Editing an antibody against ribosomal protein bS16

The surface this antibody Fv covers is made of a short strand, neighboring helices and connecting loops, with charged side chains beside patches rich in alanine. It belongs to small ribosomal subunit protein bS16 from a Candidatus Acetothermia bacterium. All structures and effects on binding here are computed, not measured, with each outcome reflecting how a predicted interface scores.

Target: MAAKIRLKKVGRKGQASYRVVVLDGRKPRDAKVVDDLGFYDPKTDPATYEVKNDAALKWLMDGAKATSAVRDILSRAGVMAAWDAAKREQVASKGK

Starting antibody: VH: QVQLVQSEAEVKKPGSSVKVSCKASGGSFLYLMISWVRQAPGQGLEWMGGIIPVANLTNYAQKFQGRVTITADKSTSTAYMELSSLRSEDTAVYYCARGNEPKPSSGGNVFAYWGQGTLVTVSS VL: DIQMTQSPSSLSASVGDRVTITCRASQSIWSSRNWYQQKPGKAPKLLIYAASRLQSGVPSRFSGSGSGTDFTLTISSLQPEDFATYYCQQGTWDSSTFGQGTKVEIK

Predicted starting complex, target first:
Amino acid sequence: MAAKIRLKKVGRKGQASYRVVVLDGRKPRDAKVVDDLGFYDPKTDPATYEVKNDAALKWLMDGAKATSAVRDILSRAGVMAAWDAAKREQVASKGK
Amino acid sequence: QVQLVQSEAEVKKPGSSVKVSCKASGGSFLYLMISWVRQAPGQGLEWMGGIIPVANLTNYAQKFQGRVTITADKSTSTAYMELSSLRSEDTAVYYCARGNEPKPSSGGNVFAYWGQGTLVTVSS
Amino acid sequence: DIQMTQSPSSLSASVGDRVTITCRASQSIWSSRNWYQQKPGKAPKLLIYAASRLQSGVPSRFSGSGSGTDFTLTISSLQPEDFATYYCQQGTWDSSTFGQGTKVEIK
Repeated sequence: MAAKIRLKKVGRKGQASYRVVVLDGRKPRDAKVVDDLGFYDPKTDPATYEVKNDAALKWLMDGAKATSAVRDILSRAGVMAAWDAAKREQVASKGK
Repeated sequence: QVQLVQSEAEVKKPGSSVKVSCKASGGSFLYLMISWVRQAPGQGLEWMGGIIPVANLTNYAQKFQGRVTITADKSTSTAYMELSSLRSEDTAVYYCARGNEPKPSSGGNVFAYWGQGTLVTVSS
Repeated sequence: DIQMTQSPSSLSASVGDRVTITCRASQSIWSSRNWYQQKPGKAPKLLIYAASRLQSGVPSRFSGSGSGTDFTLTISSLQPEDFATYYCQQGTWDSSTFGQGTKVEIK
């Protein structure tokens, strides 16, 4: 099945921060991380994130499914807008 | 190794257009934003806009909206910036730039790699 | 529209001095906060990205810090090759703004 893009909790209890990771969608929850796209720290003001926009976009175009939490981060990063535009570009080229 | 190679300097008359090229090699072309930044003589840096080639998605600074067109040719890994209705204050060095592929970026434009710059001189 | 204000606009310092350049954004948003060095006749060079991360190949005497609307570049011990103009930059995925620059002159 499609790969999944989700947050992976790192850091101590009550001090949570997250990696943005890609997992194989066919494996159980302990599945190997196949890519690490960056991090999200909700504790800072404003909240901090660092995302490999190019890698995230490529995974989405390759059919990966992002959780709602990841989609919010990727939307702020502009990745969701780029993905929507890329999908429209593909449809336009086929419609010729 | 990422390289950005730009077209040669140009001299233009007021009211004309200029189209500057930026050929990328090394690293990903399709998925990274290629941005254009200009610098007038003795002045600071000014972002003009950028493109994500795979998406054909462009963003322009408000100041340049309507005068700038940024395109990409995926088959040659080349981005272009066209600025129309040139005026003397458009005399500047025009750079292309892109981000650092393997490292995270905080969702904004980070310019890890720069072209050599293209001087565009607008004079009558 | 985000405005970026750098301070100071220029400074003179001696080799070995600690130099601090500050940048203030007109509003705080989720964005990349970066620092660049530019020498005369050359393209800018990325020093610091994401407020505090050192770009590969940049000497460790350069550091960045800050949060919200304020961020700084520090050179812990100024070297002769650090004569340059420095720019801060902030932007979102669809826009970018540079500060006006800080010229560092070595006495």

Numbering runs sequentially along each chain, and antibody residues are marked heavy or light. Each round edits the incumbent, the best design so far.

Round 1. What comes of heavy A55->G + P102->S + K103->I?
Result: The combination scores above the start and becomes the incumbent. In CDR-H2, heavy A55 rests against target A82, A85 and A86, whereas glycine only grazes the helix. Heavy I52 and V54 now pack on target A82 and A86, and heavy N56 hydrogen-bonds to target E89. In CDR-H3, the serine brushes target K52 as the proline did, and the isoleucine loses the lysine's faint contact. Glycine may let CDR-H2 settle closer, but no edit can be credited alone.

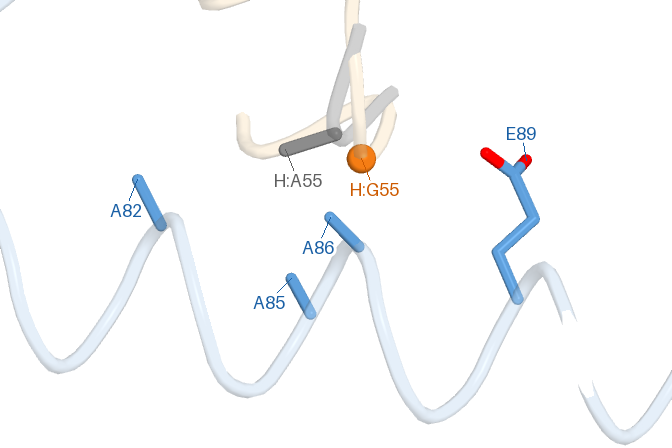
Heavy A55->G beside target A82, A85, A86 and E89, with the old side chain gray, the new one orange and target residues blue. These views use one predicted model apiece and draw its polar contacts as dashes; the text counts only contacts that most of the models share.

Round 2. How does heavy G55->F fare?
Result: It is strongly disfavored by the calculation. Glycine lies lightly against target A85, A86 and E89, while the phenylalanine variant cannot be placed reliably. There is probably no room for a ring so near the helix.

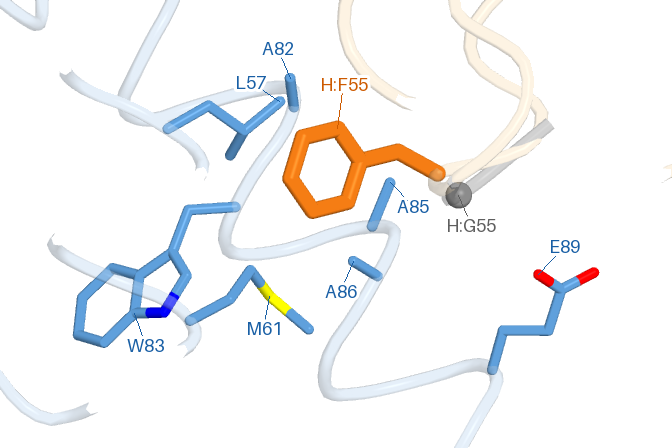
Heavy G55->F, laid onto the earlier pose, near target L57, M61, A82, W83, A85, A86 and E89.

Round 3. What does heavy V54->I do?
Result: The score hardly moves, and valine stays. Both branched side chains pack on target L57 and A86, so valine seems large enough for this nonpolar patch.

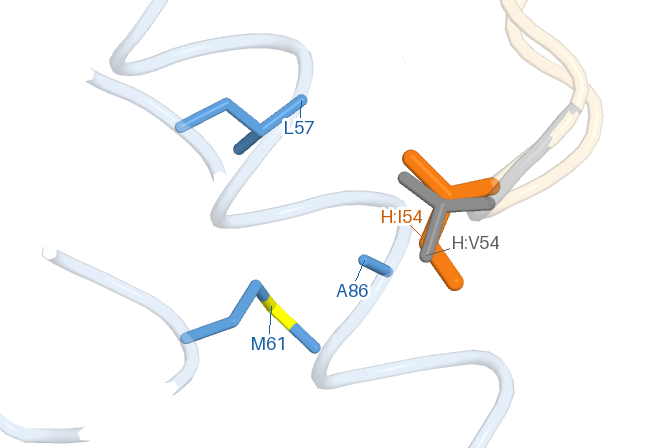
Heavy V54->I with target L57, M61 and A86.

Round 4. What happens with heavy Y31->K in CDR-H1?
Result: The variant scores far below the incumbent. Tyrosine lies across target D54, L57 and K58, and with lysine the predicted binding arrangement becomes uncertain. Lysine could in principle pair with target D54, but it lacks the broad ring and may be repelled by target K58.

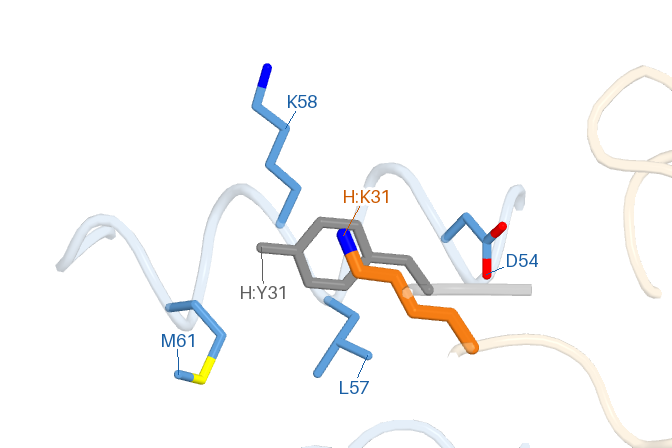
Heavy Y31->K with target D54, L57, K58 and M61.

Round 5. What about heavy Y31->I + heavy E101->I + light R53->Y?
Result: This set is far inferior by the score and yields no dependable pose. It removes a possible repulsion between heavy E101 and target D54, but also the heavy Y31 ring and the salt bridge from light R53 to target E50. The blame cannot be apportioned.

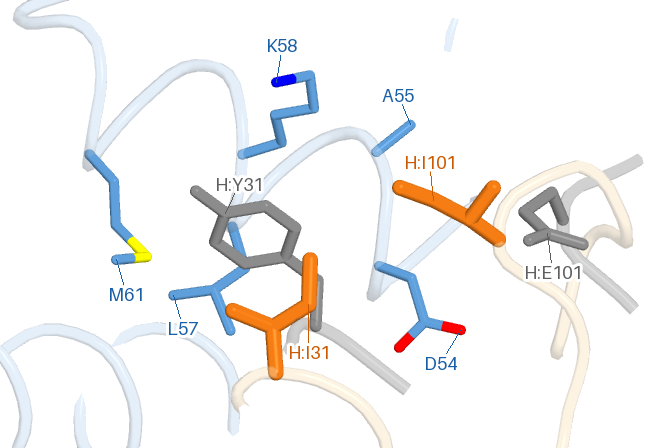
Heavy Y31->I + E101->I with target D54, A55, L57, K58 and M61.

Round 6. Where does heavy Y31->K + L32->R + S106->E land?
Result: It scores far below the incumbent, with no trustworthy placement. Charges replace the tyrosine, the leucine packed on target D54 and the serine against target Y49. Heavy Y31->K does similar damage alone, so little is learned about the other edits.

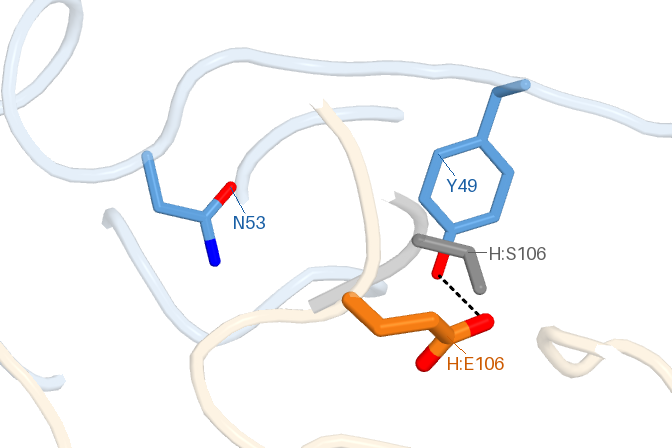
Heavy S106->E with target Y49 and N53.

Round 7. Does heavy N56->T make a difference?
Result: The calculation rates the two about equally, and asparagine stays. Either hydrogen-bonds to target E89, suggesting that a small donor is what suits this carboxylate.

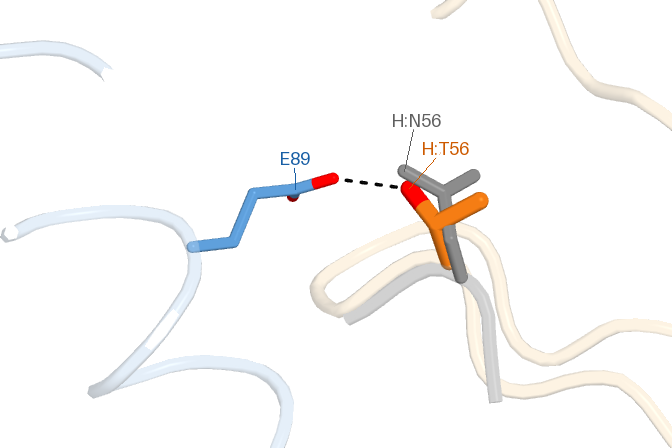
Heavy N56->T with target E89.

Round 8. And heavy N100->S?
Result: It scores level with the incumbent and is not kept. Neither CDR-H3 residue touches the target consistently. Neighboring heavy E101 stops packing on target D54, at no evident cost.

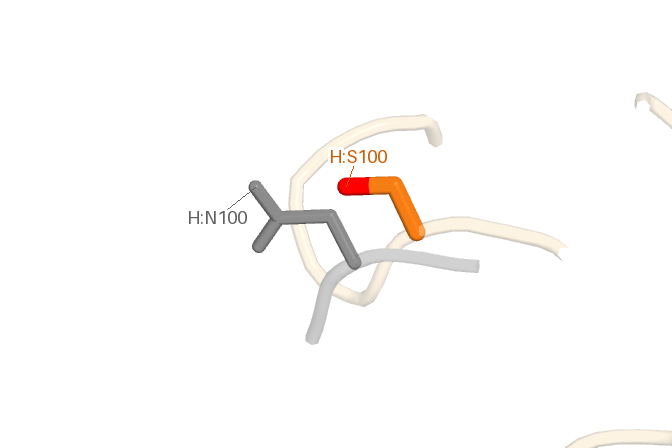
Heavy N100->S, with no target residue close enough to draw.

Round 9. What follows from heavy I52->L + P104->L + S106->P?
Result: The trio is disfavored by the calculation. Heavy P104 lies along target E50, V51 and K52, whereas its leucine replacement meets target N53. Heavy S105 loses its backbone-to-backbone hydrogen bond with target V51. Heavy positions 52 and 106 still contact target A82 and Y49 respectively, and light R53 gains packing on target E50. Moving a proline plausibly bends CDR-H3 out of register with the strand, though no edit is tested alone.

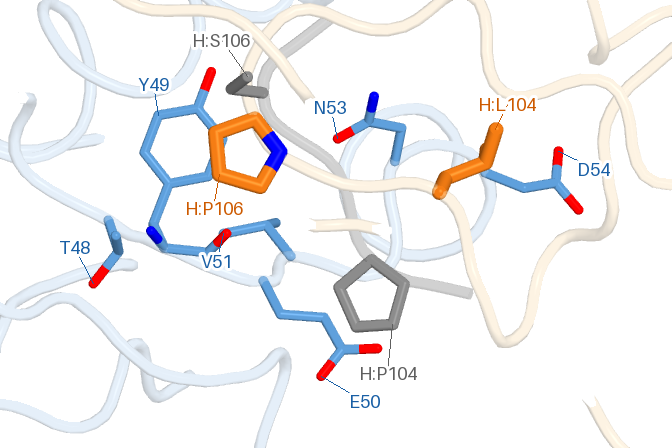
Heavy P104->L + S106->P, with the old binder laid onto the new pose, near target T48, Y49, E50, V51, N53 and D54.

Round 10. How does heavy I52->T compare?
Result: The score is essentially unchanged, and isoleucine remains. The smaller, more polar threonine gives up packing on target A82 and only skims target L57, so that packing appears dispensable.

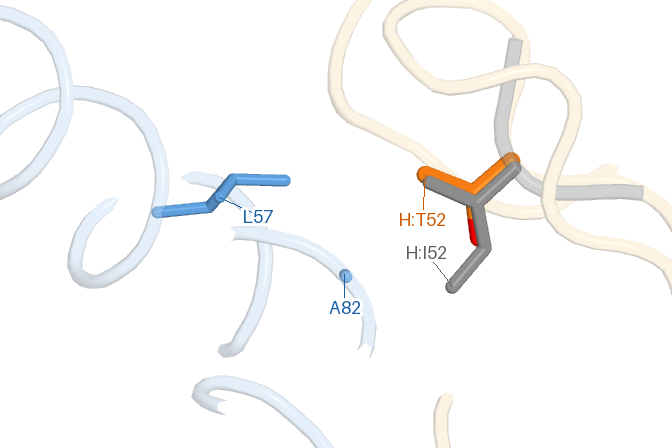
Heavy I52->T with target L57 and A82.

Round 11. What is the effect of light T92->D in CDR-L3?
Result: The edit is favored by the calculation and joins the incumbent. Neither residue has a lasting target contact. Elsewhere, heavy S102 gains a hydrogen bond from its backbone to target D54, while heavy E101 leaves that like-charged residue. Relief of repulsion may help, but the contacts do not show how the edit brings this about.

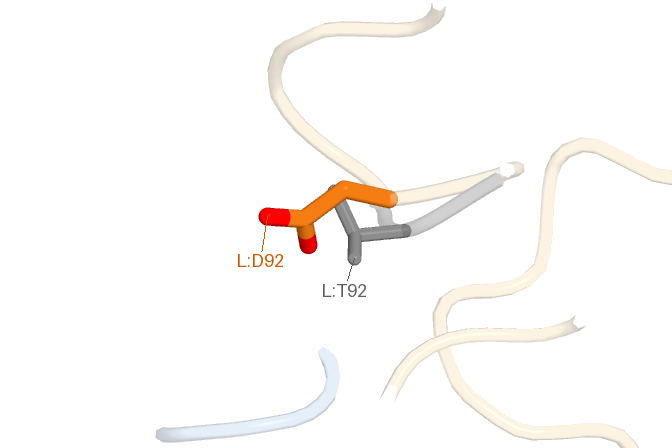
Light T92->D, with no target residue close enough to draw.

Round 12. What does heavy G108->F do in CDR-H3?
Result: Superior by the score, this variant becomes the incumbent. Glycine scarcely reaches target N53, while phenylalanine packs on target N53, G78 and V79. The ring probably fills open space and buries nonpolar surface, helped by the absence of a side chain on target G78.

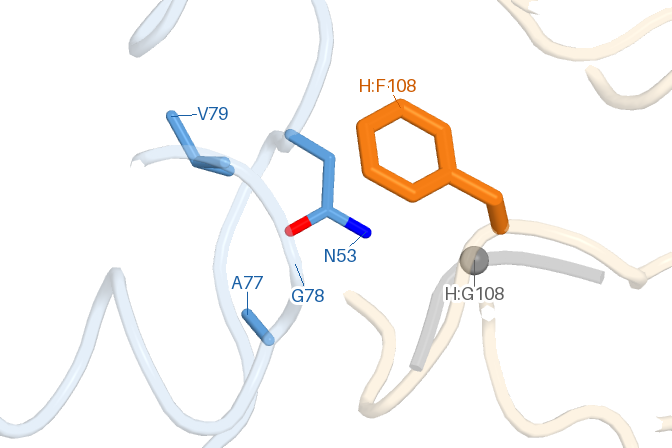
Heavy G108->F with target N53, A77, G78 and V79.

Round 13. Does heavy I34->V matter?
Result: The calculation shows no real preference, so isoleucine stays. Neither CDR-H1 side chain engages the target steadily. Heavy Y31 picks up packing on target M61 without a clear benefit.

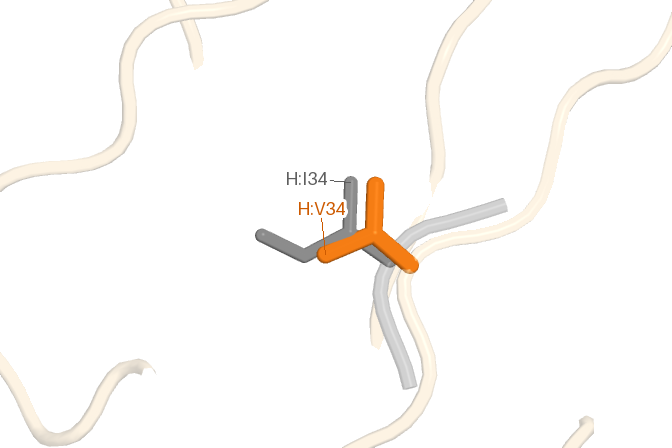
Heavy I34->V, with no target residue close enough to draw.

Round 14. What of light S96->A?
Result: It roughly ties the incumbent and is set aside. This CDR-L3 position makes no persistent target contact in either form, and its hydroxyl seems unimportant.

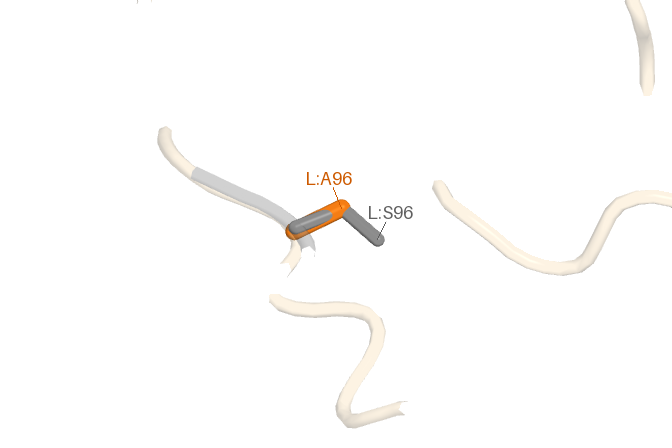
Light S96->A, with no target residue close enough to draw.

Round 15. How does heavy Y31->S turn out?
Result: Serine is inferior by the score. It still meets target D54 and L57 but no longer reaches target K58. Heavy V54 also loses its packing on target L57, and heavy S102 its backbone bond to target D54. The tyrosine ring seems to steady neighboring contacts as well as making its own.

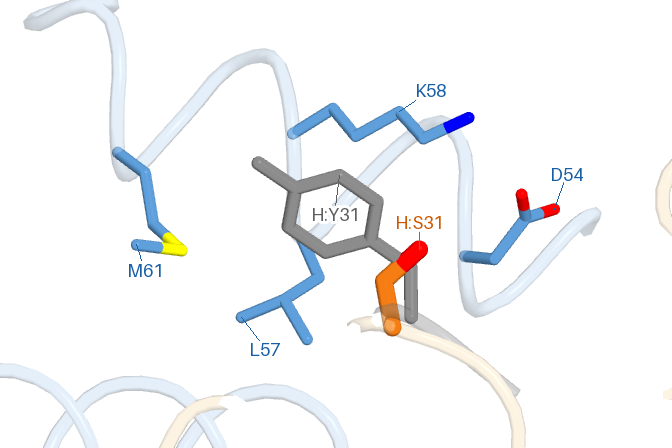
Heavy Y31->S with target D54, L57, K58 and M61.

Round 16. What happens with heavy S102->D?
Result: It scores on a par with the incumbent, which stands. The backbone bond to target D54 survives, now with a like charge nearby. Heavy S106 bonds to target Y49 through its own backbone instead, and light W93 gains a hydrogen bond to the backbone of target R76. Gains and repulsion may cancel.

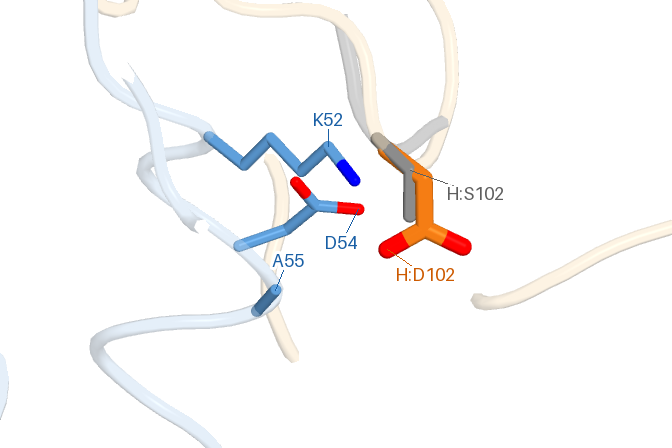
Heavy S102->D with target K52, D54 and A55.

The best design is the one from round 12, carrying heavy A55->G + P102->S + K103->I + G108->F and light T92->D. It scores far above the start, and its interface is predicted with confidence.

Final antibody: VH: QVQLVQSEAEVKKPGSSVKVSCKASGGSFLYLMISWVRQAPGQGLEWMGGIIPVGNLTNYAQKFQGRVTITADKSTSTAYMELSSLRSEDTAVYYCARGNESIPSSGFNVFAYWGQGTLVTVSS VL: DIQMTQSPSSLSASVGDRVTITCRASQSIWSSRNWYQQKPGKAPKLLIYAASRLQSGVPSRFSGSGSGTDFTLTISSLQPEDFATYYCQQGDWDSSTFGQGTKVEIK

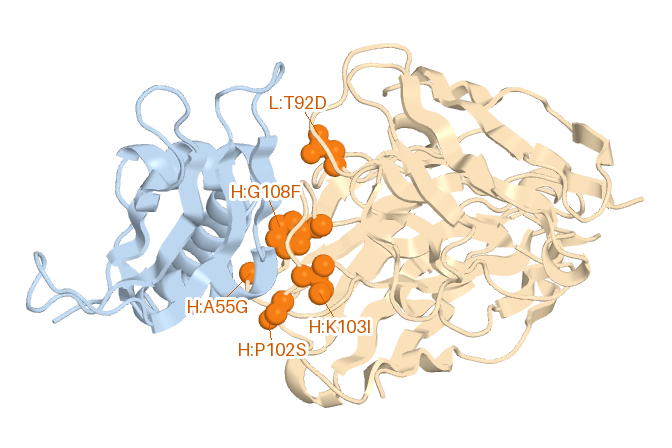
The final complex, with the target pale blue, the binder pale orange and side chains that differ from the start as orange spheres.

What does this target want from a binder? The predictions favor aromatic rings at heavy 31, across target D54, L57 and K58, and at heavy 108, against target N53, G78 and V79. They favor a CDR-H3 that follows the strand, with heavy P104 alongside it and heavy S105 bonded to the backbone of target V51. Near the alanine-rich helix, the favored pattern is a tiny residue at heavy 55, valine or isoleucine at heavy 54, and a small donor at heavy 56 for target E89. Aspartate is preferred to threonine at light 92, apparently indirectly.

The modelled interface also uses salt bridges from light R53 to target E50 and from heavy K74 to target E89, with light W30 packing on target P46 and R76, and light W93 on target A77, G78 and A81. None of these is tested alone. The predictions argue against bulk at heavy 55, replacing the heavy Y31 ring and, more tentatively, rearranging the prolines of CDR-H3.